Mutating a minibinder against a Cgl0159-like domain-containing protein

The target was a Cgl0159-like domain-containing protein from the Terrabacteria group: MDIARLIAGRRCPGSAHKALLKREQPATLLPNGKFLIMAADHPARGAFAAGANPRAMEDRFDLLQRLCDALAVPGVSGLLGTADIIEDLALLGVLDGKWVYGSMNRAGLAGAAWELDDRITGYTAKGITKAGLQGGKILLRIAYDETETVSTLEMAGKVVTDLSRRQRIAMVEPFISRREDKQVVNDVSTDAVTRSIAIASGLGSNSAYTVLKLPDTPDLERFARATTLPIVILGGEVSNDAAKTLRRWALLLEIPNVIGLVIGRSLLYPQSGDVQGAVANAAQLLS

The starting design was an 84-residue minibinder: MTAAELLKELLKVRRRKMERARIAIALGGLNKLPPTSEALDVFFKMNKDSGSSLVADMKKADAKDKAEAKELIAQILELEKAEQ

Computed backbone of the complex, before any changes:
Amino acid sequence: MDIARLIAGRRCPGSAHKALLKREQPATLLPNGKFLIMAADHPARGAFAAGANPRAMEDRFDLLQRLCDALAVPGVSGLLGTADIIEDLALLGVLDGKWVYGSMNRAGLAGAAWELDDRITGYTAKGITKAGLQGGKILLRIAYDETETVSTLEMAGKVVTDLSRRQRIAMVEPFISRREDKQVVNDVSTDAVTRSIAIASGLGSNSAYTVLKLPDTPDLERFARATTLPIVILGGEVSNDAAKTLRRWALLLEIPNVIGLVIGRSLLYPQSGDVQGAVANAAQLLS
Amino acid sequence: MTAAELLKELLKVRRRKMERARIAIALGGLNKLPPTSEALDVFFKMNKDSGSSLVADMKKADAKDKAEAKELIAQILELEKAEQ
């Protein structure tokens, strides 16, 4: 990774945006077939932990090196990130031909008292279009005991509508969530996941550009029948059992409307320490 | 079989189904579809009355692979249940 190139580029305002627009863009909004996208939008919520290391993602240059290594693996189709990560990678010249999606909300900062008040503080739909991105991603936590959920649902509906109007992917990551002892907990039971799917699927004035970013859940038959919308699988926490994780992804990828994996920490911070090996193992599930 | 061995067998079946889908796309002019089991289903539907021995052989092979994949998935799920 060329750190000097990155720092020099950041010194010149506008150079990151120029680099992003000069990249070779894909011809479609989604990769053909089933695909692997690397996710790096977690640190912008103030969340640095990966596995047992509470500060894993704090070192920006280490994170960027891991992303460069991952993006170089054959079978990795693209990136999901916040503007800072996407711009850094564009300045490094590693996004040619890649599908790139921009994270739109981070009002739900990890550990904040207002974590469930999710507002659009990242990319806007207009910003995604101007940056030459293929779509946007929103985190949607649906907390029945929180009045802020109403505002979050209204915001998500406007975002889905705006992205579809601009012909860009709306990647919606829904959870049924609750507050337990001042912490936000996501419910990944099949009942909760199928409910989150139904609520998210009805957002906006159309769903033609909507992709659901969903966790694994116990009952894959109910999961497979919950929506007609395209699904991508999120990676979640770094697992102690990478082999089991790969098996679960293989099972999920047998579902017809599961079209890809959008994975962050569990591939960027593997327990083996071998980023390219971990990414290659996931990419093999798609070939 | 171990869970790792079952996964390897499942991936072999999936690769066979993908290659069959690529052939069906080429034969059927379905170049806008990805090489998935859904593309095969479209191809077979288009050719359900053809009488072609090639189409019939592809259907038989696909049905065998679908059954094998279903059995492998069931075995993986059973091993995961036992590990809990």
């Amino acid at each position: 990774m060329d750190i000097a190139r990155l720092i020099a580029g950041r010194r010149c305002p506008g150079s990151a945006h120029k680099a992003l627009l000069k990249r070779e863009q894909p011809a479609t909004l989604l990769p053909n077939g089933k695909f692997l996208i690397m996710a790096a939008d977690h640190p912008a919520r103030g969340a640095f932990a990966a596995g047992a290391n509470p500060r894993a993602m704090e070192d920006r240059f280490d994170l960027l090196q891991r992303l460069c290594d991952a993006l170089a693996v054959p079978g990795v189709s693209g990136l999901l990130g916040t503007a800072d990560i996407i711009e850094d990678l564009a300045l490094l010249g590693v996004l040619d031909g890649k599908w790139v999606y921009g994270s739109m909300n981070r009002a739900g900062l990890a550990g904040a008292a207002w974590e469930l008040d999710d507002r659009i503080t990242g990319y806007t739909a207009k910003g995604i279009t101007k940056a030459g991105l293929q779509g946007g991603k929103i985190l949607l936590r649906i907390a029945y005991d929180e009045t802020e959920t109403v505002s979050t649902l209204e915001m998500a509906g406007k975002v889905v509508t705006d992205l579809s109007r601009r012909q860009r992917i709306a990647m919606v990551e829904p959870f049924i969530s609750r507050r337990e002892d001042k912490q936000v907990v996501n419910d990944v039971s099949t009942d909760a996941v199928t409910r989150s799917i139904a609520i998210a699927s009805g957002l906006g004035s159309n769903s033609a550009y909507t992709v659901l970013k969903l966790p694994d859940t116990p009952d894959l038959e109910r999961f497979a029948r919950a929506t007609t919308l395209p699904i991508v699988i999120l990676g979640g926490e770094v697992s102690n059992d990478a082999a089991k994780t790969l098996r679960r992804w293989a099972l999920l990828l047998e579902i017809p409307n599961v079209i890809g994996l959008v994975i962050g920490r569990s591939l960027l911070y593997p327990q083996s320490g071998d980023v390219q090996g971990a990414v290659a193992n996931a990419a093999q599930l798609l070939s | 079989m171990t869970a790792a061995e079952l996964l390897k067998e499942l991936l072999k079946v999936r690769r066979r189904k993908m290659e069959r889908a690529r052939i069906a796309i080429a034969l059927g002019g379905l170049n806008k579809l990805p090489p998935t089991s859904e593309a095969l289903d479209v191809f077979f539907k288009m050719n359900k009355d053809s009488g072609s021995s090639l189409v019939a052989d592809m259907k038989k092979a696909d049905a065998k692979d679908k059954a094998e994949a279903k059995e492998l998935i069931a075995q993986i799920l059973e091993l995961e249940k036992a590990e809990q």

The site centered on the target's C-terminal region. Binder helices 1 and 3 lay against the target helix carrying Arg247, Arg248, Leu251 and Glu254, and helix 1 also reached target Leu285 and Ser287. All structures here were computed, and each mutation's effect was inferred from those predictions rather than measured. Every step was made on, and compared with, the best design so far, called the working design.

With the first mutation, Leu7Gln, the modelled complex seemed far more loosely bound. Leu7, on binder helix 1, had rested against target Arg247, and the variant could not be placed reliably. Arginine has a greasy stem beneath its charged tip, which probably suited leucine better than a polar amide.

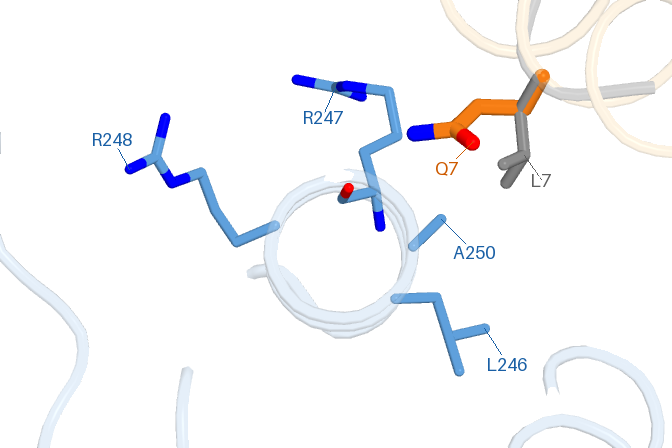
Leu7Gln is overlaid on the earlier pose, with the old side chain gray, the new one orange, and target Leu246, Arg247, Arg248 and Ala250 blue. In every panel, a dashed line is a polar contact in that particular model; the discussion ignores those that don't recur across predictions.

Introducing Leu7Phe and Arg22Gln into the binder greatly raised its predicted affinity. Phe7 kept the contact with target Arg247 and added Leu246 and Leu285. The pose shifted, moving binder Leu11 from target Leu285 to Gln284 and bringing binder Lys17 onto target Ser287. Position 22, further along helix 1, made no lasting contact either way, so the ring's broader hydrophobic reach was the likelier cause, although it was not tested alone. Both mutations entered the working design.

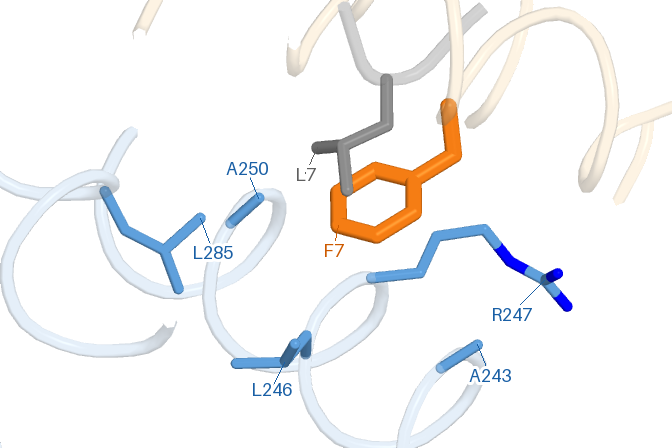
Leu7Phe is shown among target Ala243, Leu246, Arg247, Ala250 and Leu285.

Against the target, Ala3Gln and Arg15Tyr, both on helix 1, made for a worse predicted binder. Position 3 still leaned on target Arg247, and position 15 still only grazed target Gln284. Elsewhere, new hydrogen bonds formed, but binder Lys17 lost its bond to target Ser287 and binder Lys32 its salt bridge to target Glu24. Neither mutation could be singled out.

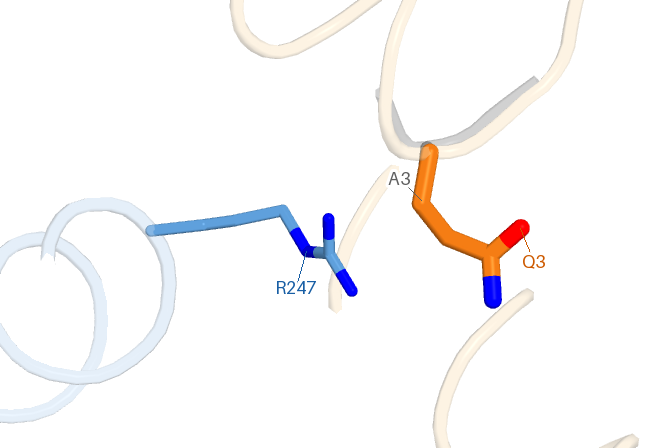
Ala3Gln is shown beside target Arg247.

Under Phe7Leu and Ile73Val, computed affinity went down sharply, and no dependable pose emerged. The pair removed the ring at position 7 and shortened a helix 3 side chain that had touched target Ala250, Leu251 and Glu254. Lost hydrophobic bulk at either spot could have been responsible.

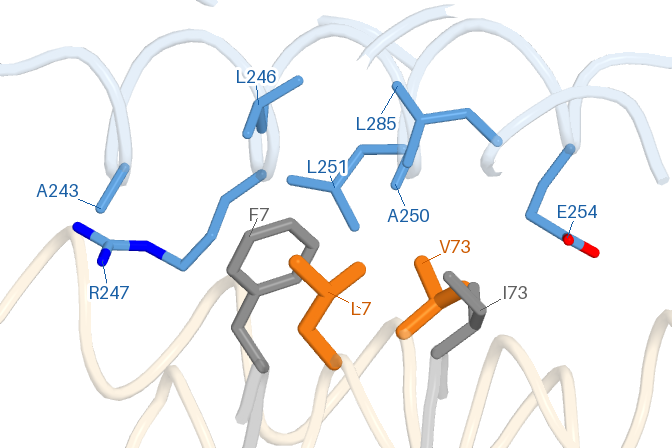
Phe7Leu and Ile73Val appear with target Leu246, Arg247, Ala250, Leu251, Glu254 and Leu285.

Glu38Asp yielded a binder expected to grip the target far less firmly than the working design. Glu38, on binder helix 2, had lain against target Asn32 and hydrogen-bonded to it, whereas the variant's placement was uncertain. Aspartate keeps the charge but is one carbon shorter, suggesting that reach mattered.

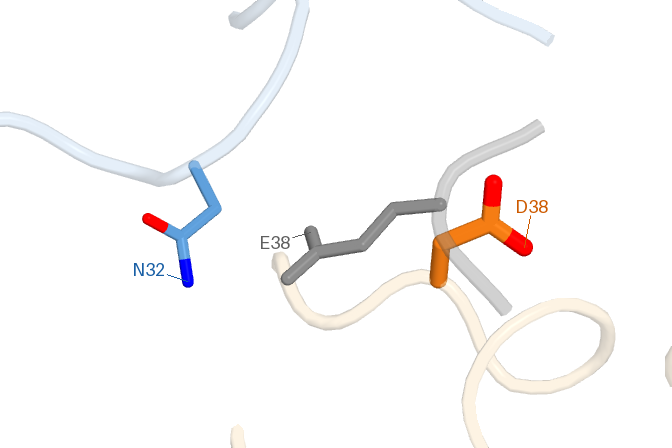
Glu38Asp is shown next to target Asn32.

With Pro34Leu and Ser37Glu, the binder was predicted to rank far below the working design. Binder Pro34, in the loop before helix 2, had only brushed target Gly75, while binder Ser37 had shared a backbone hydrogen bond with target Leu286. No trustworthy pose remained. A looser loop or a bulky charge at position 37 might each explain that.

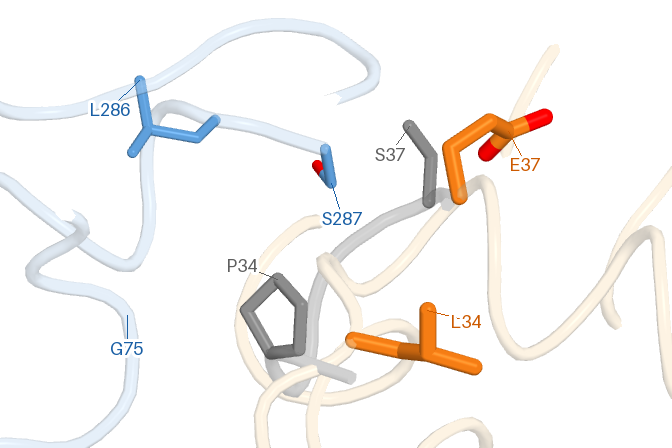
Pro34Leu and Ser37Glu appear with target Gly75, Leu286 and Ser287.

With Thr36Ser, the modelled complex looked much more loosely bound. This binder loop residue lost its hold on target Leu286, and the backbone bond between binder Ser37 and that leucine went too. Serine lacks threonine's methyl group, which plausibly supplied the nonpolar contact that seated the loop.

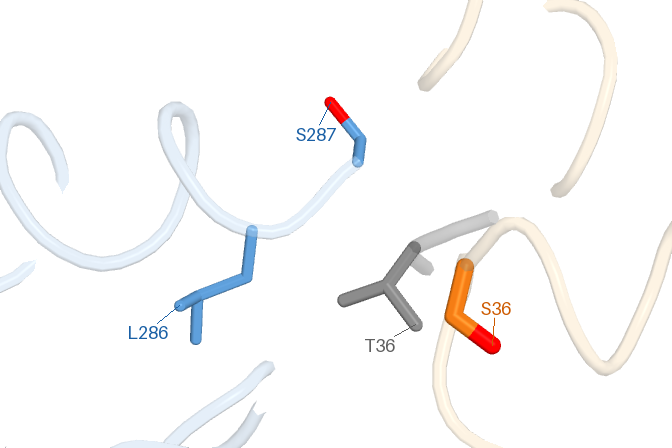
Thr36Ser is shown with target Leu286 and Ser287.

Putting Lys32Ile into the same loop lowered the binder's predicted affinity. The lysine had formed a salt bridge with target Glu24, while isoleucine, uncharged and shorter, found no stable partner. A new hydrogen bond from binder Ser37 to target Leu286 apparently did not compensate.

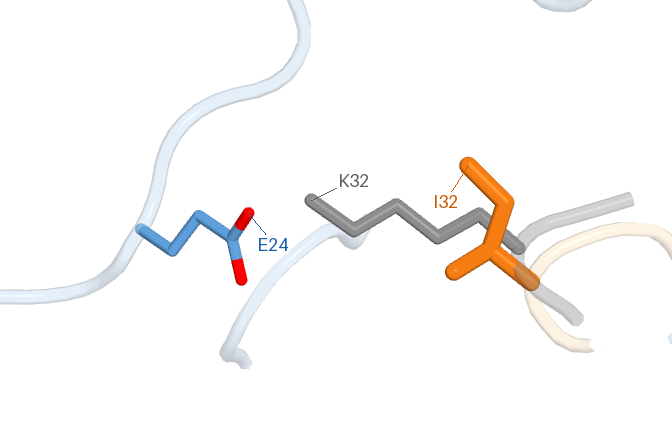
Lys32Ile is shown near target Glu24.

Pro35Thr made for a far worse binder in the prediction. Binder Pro35 had sat against target Pro74, but threonine met target Phe35 instead, and binder Thr36 and Ser37 lost their contacts with target Leu286. Proline restricts the backbone, so it had probably held the loop in a shape that served those neighbors.

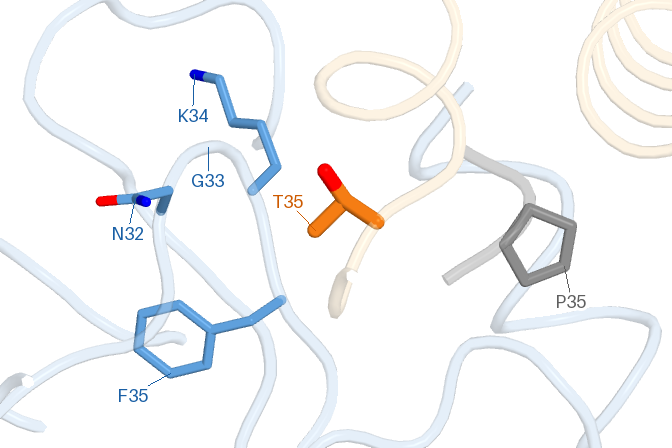
Pro35Thr is shown with target Asn32, Gly33, Lys34 and Phe35, with the old binder overlaid on the new pose.

Under Lys32Arg and Glu80Leu, expected affinity fell steeply, leaving no reliable pose. Arginine preserved the positive charge that had faced target Glu24, but leucine could not replace the salt bridges from Glu80, on binder helix 3, to target Arg247 and Arg248. Chemistry made Glu80Leu the stronger suspect, though this step could not separate the two.

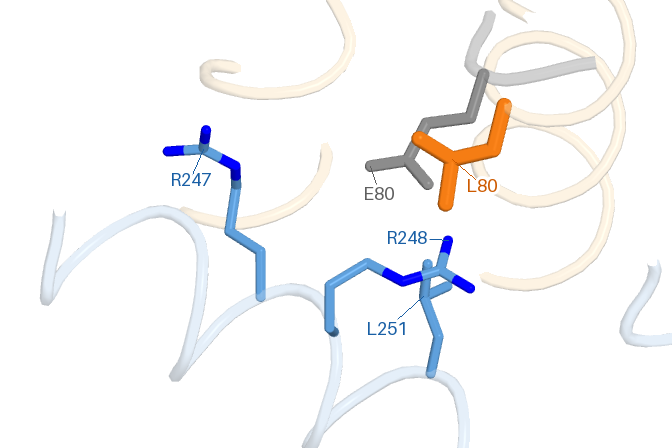
Glu80Leu appears with target Arg247, Arg248 and Leu251.

Ala3Trp gave a binder predicted to hold the target much less firmly. Binder Ala3 had been tucked against target Arg247, and the variant could not be positioned with confidence. The large indole ring probably did not fit where a methyl group had.

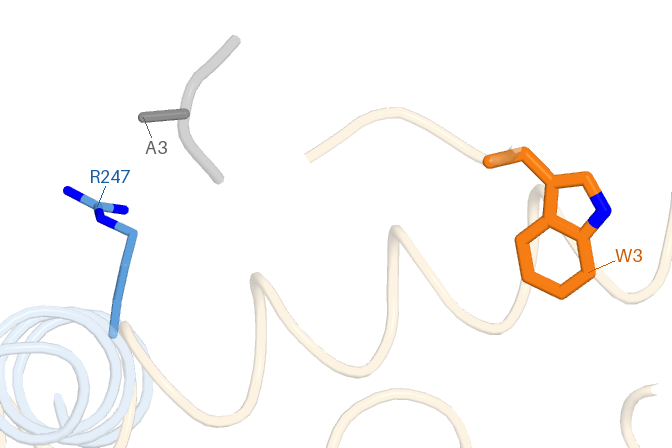
Ala3Trp is overlaid on the earlier pose beside target Arg247.

With Arg14Ser, the binder ranked below the working design in predicted binding. This helix 1 position gave up its salt bridge to target Glu254, instead touching target Gln284 and bonding through its backbone to target Ser287. Binder Ser37 also lost its backbone bond to target Leu286. Losing the charge, the long side chain or both could have mattered.

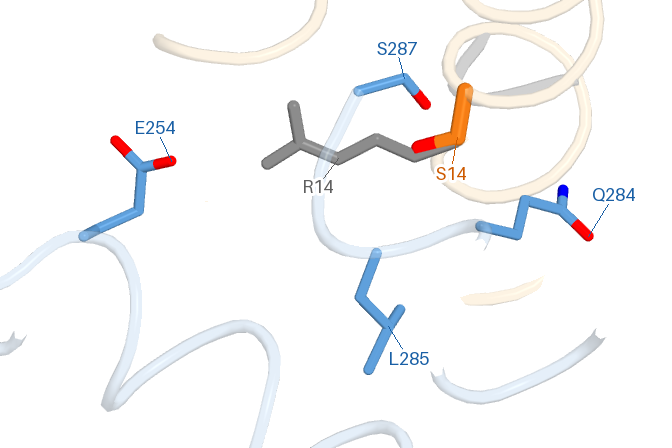
Arg14Ser is shown with target Glu254, Gln284, Leu285 and Ser287.

With Phe7Glu, the computed complex seemed more loosely bound. The binder adopted a different pose, in which Glu7 kept none of the ring's contacts with target Leu246, Arg247 and Leu285. As with glutamine earlier, a polar group appeared to suit this patch poorly, even one that might have paired with the arginine.

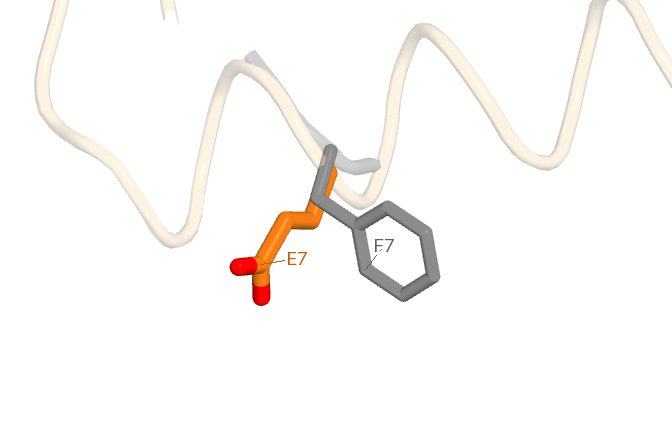
Phe7Glu is shown with the old binder overlaid on the new pose and no target residue near enough to draw.

Introducing Arg14Lys raised the binder's predicted affinity. Lys14 dropped the salt bridge to target Glu254, but lay against target Leu285, hydrogen-bonded to that residue's backbone, and bonded through its own backbone to target Ser287. Serine had also lost the bridge and gained the Ser287 bond, so lysine's reach to Leu285 was the likely advantage. The mutation joined the working design, despite lost links from binder Lys17 and Lys81 to target Ser287 and Glu221, respectively.

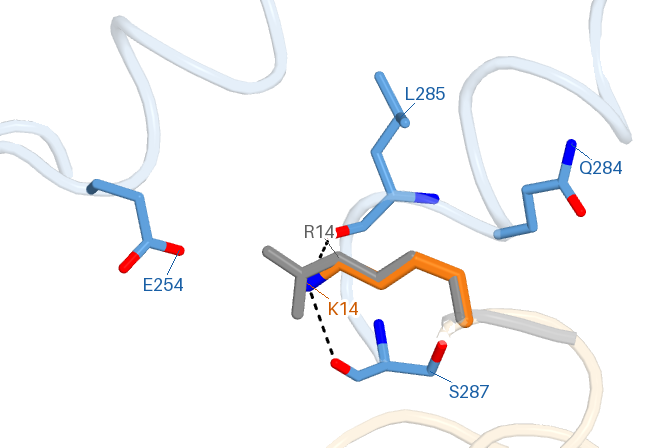
Arg14Lys is shown with target Glu254, Gln284, Leu285 and Ser287.

Against the target, Ala3Met made for a worse predicted binder. Met3 still touched target Arg247, but binder Phe7 lost contact with target Leu285, and binder Lys14 traded its hydrogen bond there for a salt bridge with target Glu254. The extra bulk may have nudged helix 1 out of position.

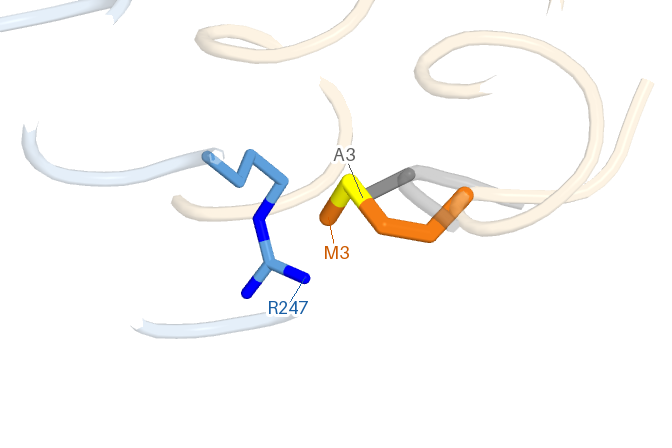
Ala3Met is shown beside target Arg247.

The best design overall carried Leu7Phe, Arg14Lys and Arg22Gln, and was predicted to bind far better than the start, with a confidently modelled interface: MTAAELFKELLKVKRRKMERAQIAIALGGLNKLPPTSEALDVFFKMNKDSGSSLVADMKKADAKDKAEAKELIAQILELEKAEQ

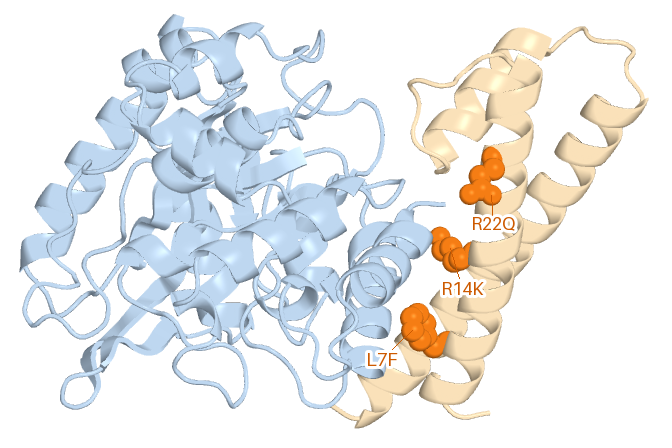
The whole final complex is shown with the target pale blue, the binder pale orange and the mutated side chains as orange spheres.

On binder helix 1, the predictions favored a small alanine at 3, an aromatic ring at 7 spanning target Leu246, Arg247 and Leu285, and lysine at 14 reaching target Leu285. In the binder's loop and helix 2, they favored lysine at 32 for target Glu24, proline at 35 for target Pro74, threonine at 36 for target Leu286, and glutamate at 38 for target Asn32. Binder Ser37, hydrophobic Ile73 and acidic Glu80, which paired with target Arg247 and Arg248, also looked worth keeping, though each was only changed alongside another residue. The predictions disfavored bulk at binder position 3, polar groups at 7, serine at 14, loss of the charge at 32 or the proline at 35, and even small trims at 36 and 38.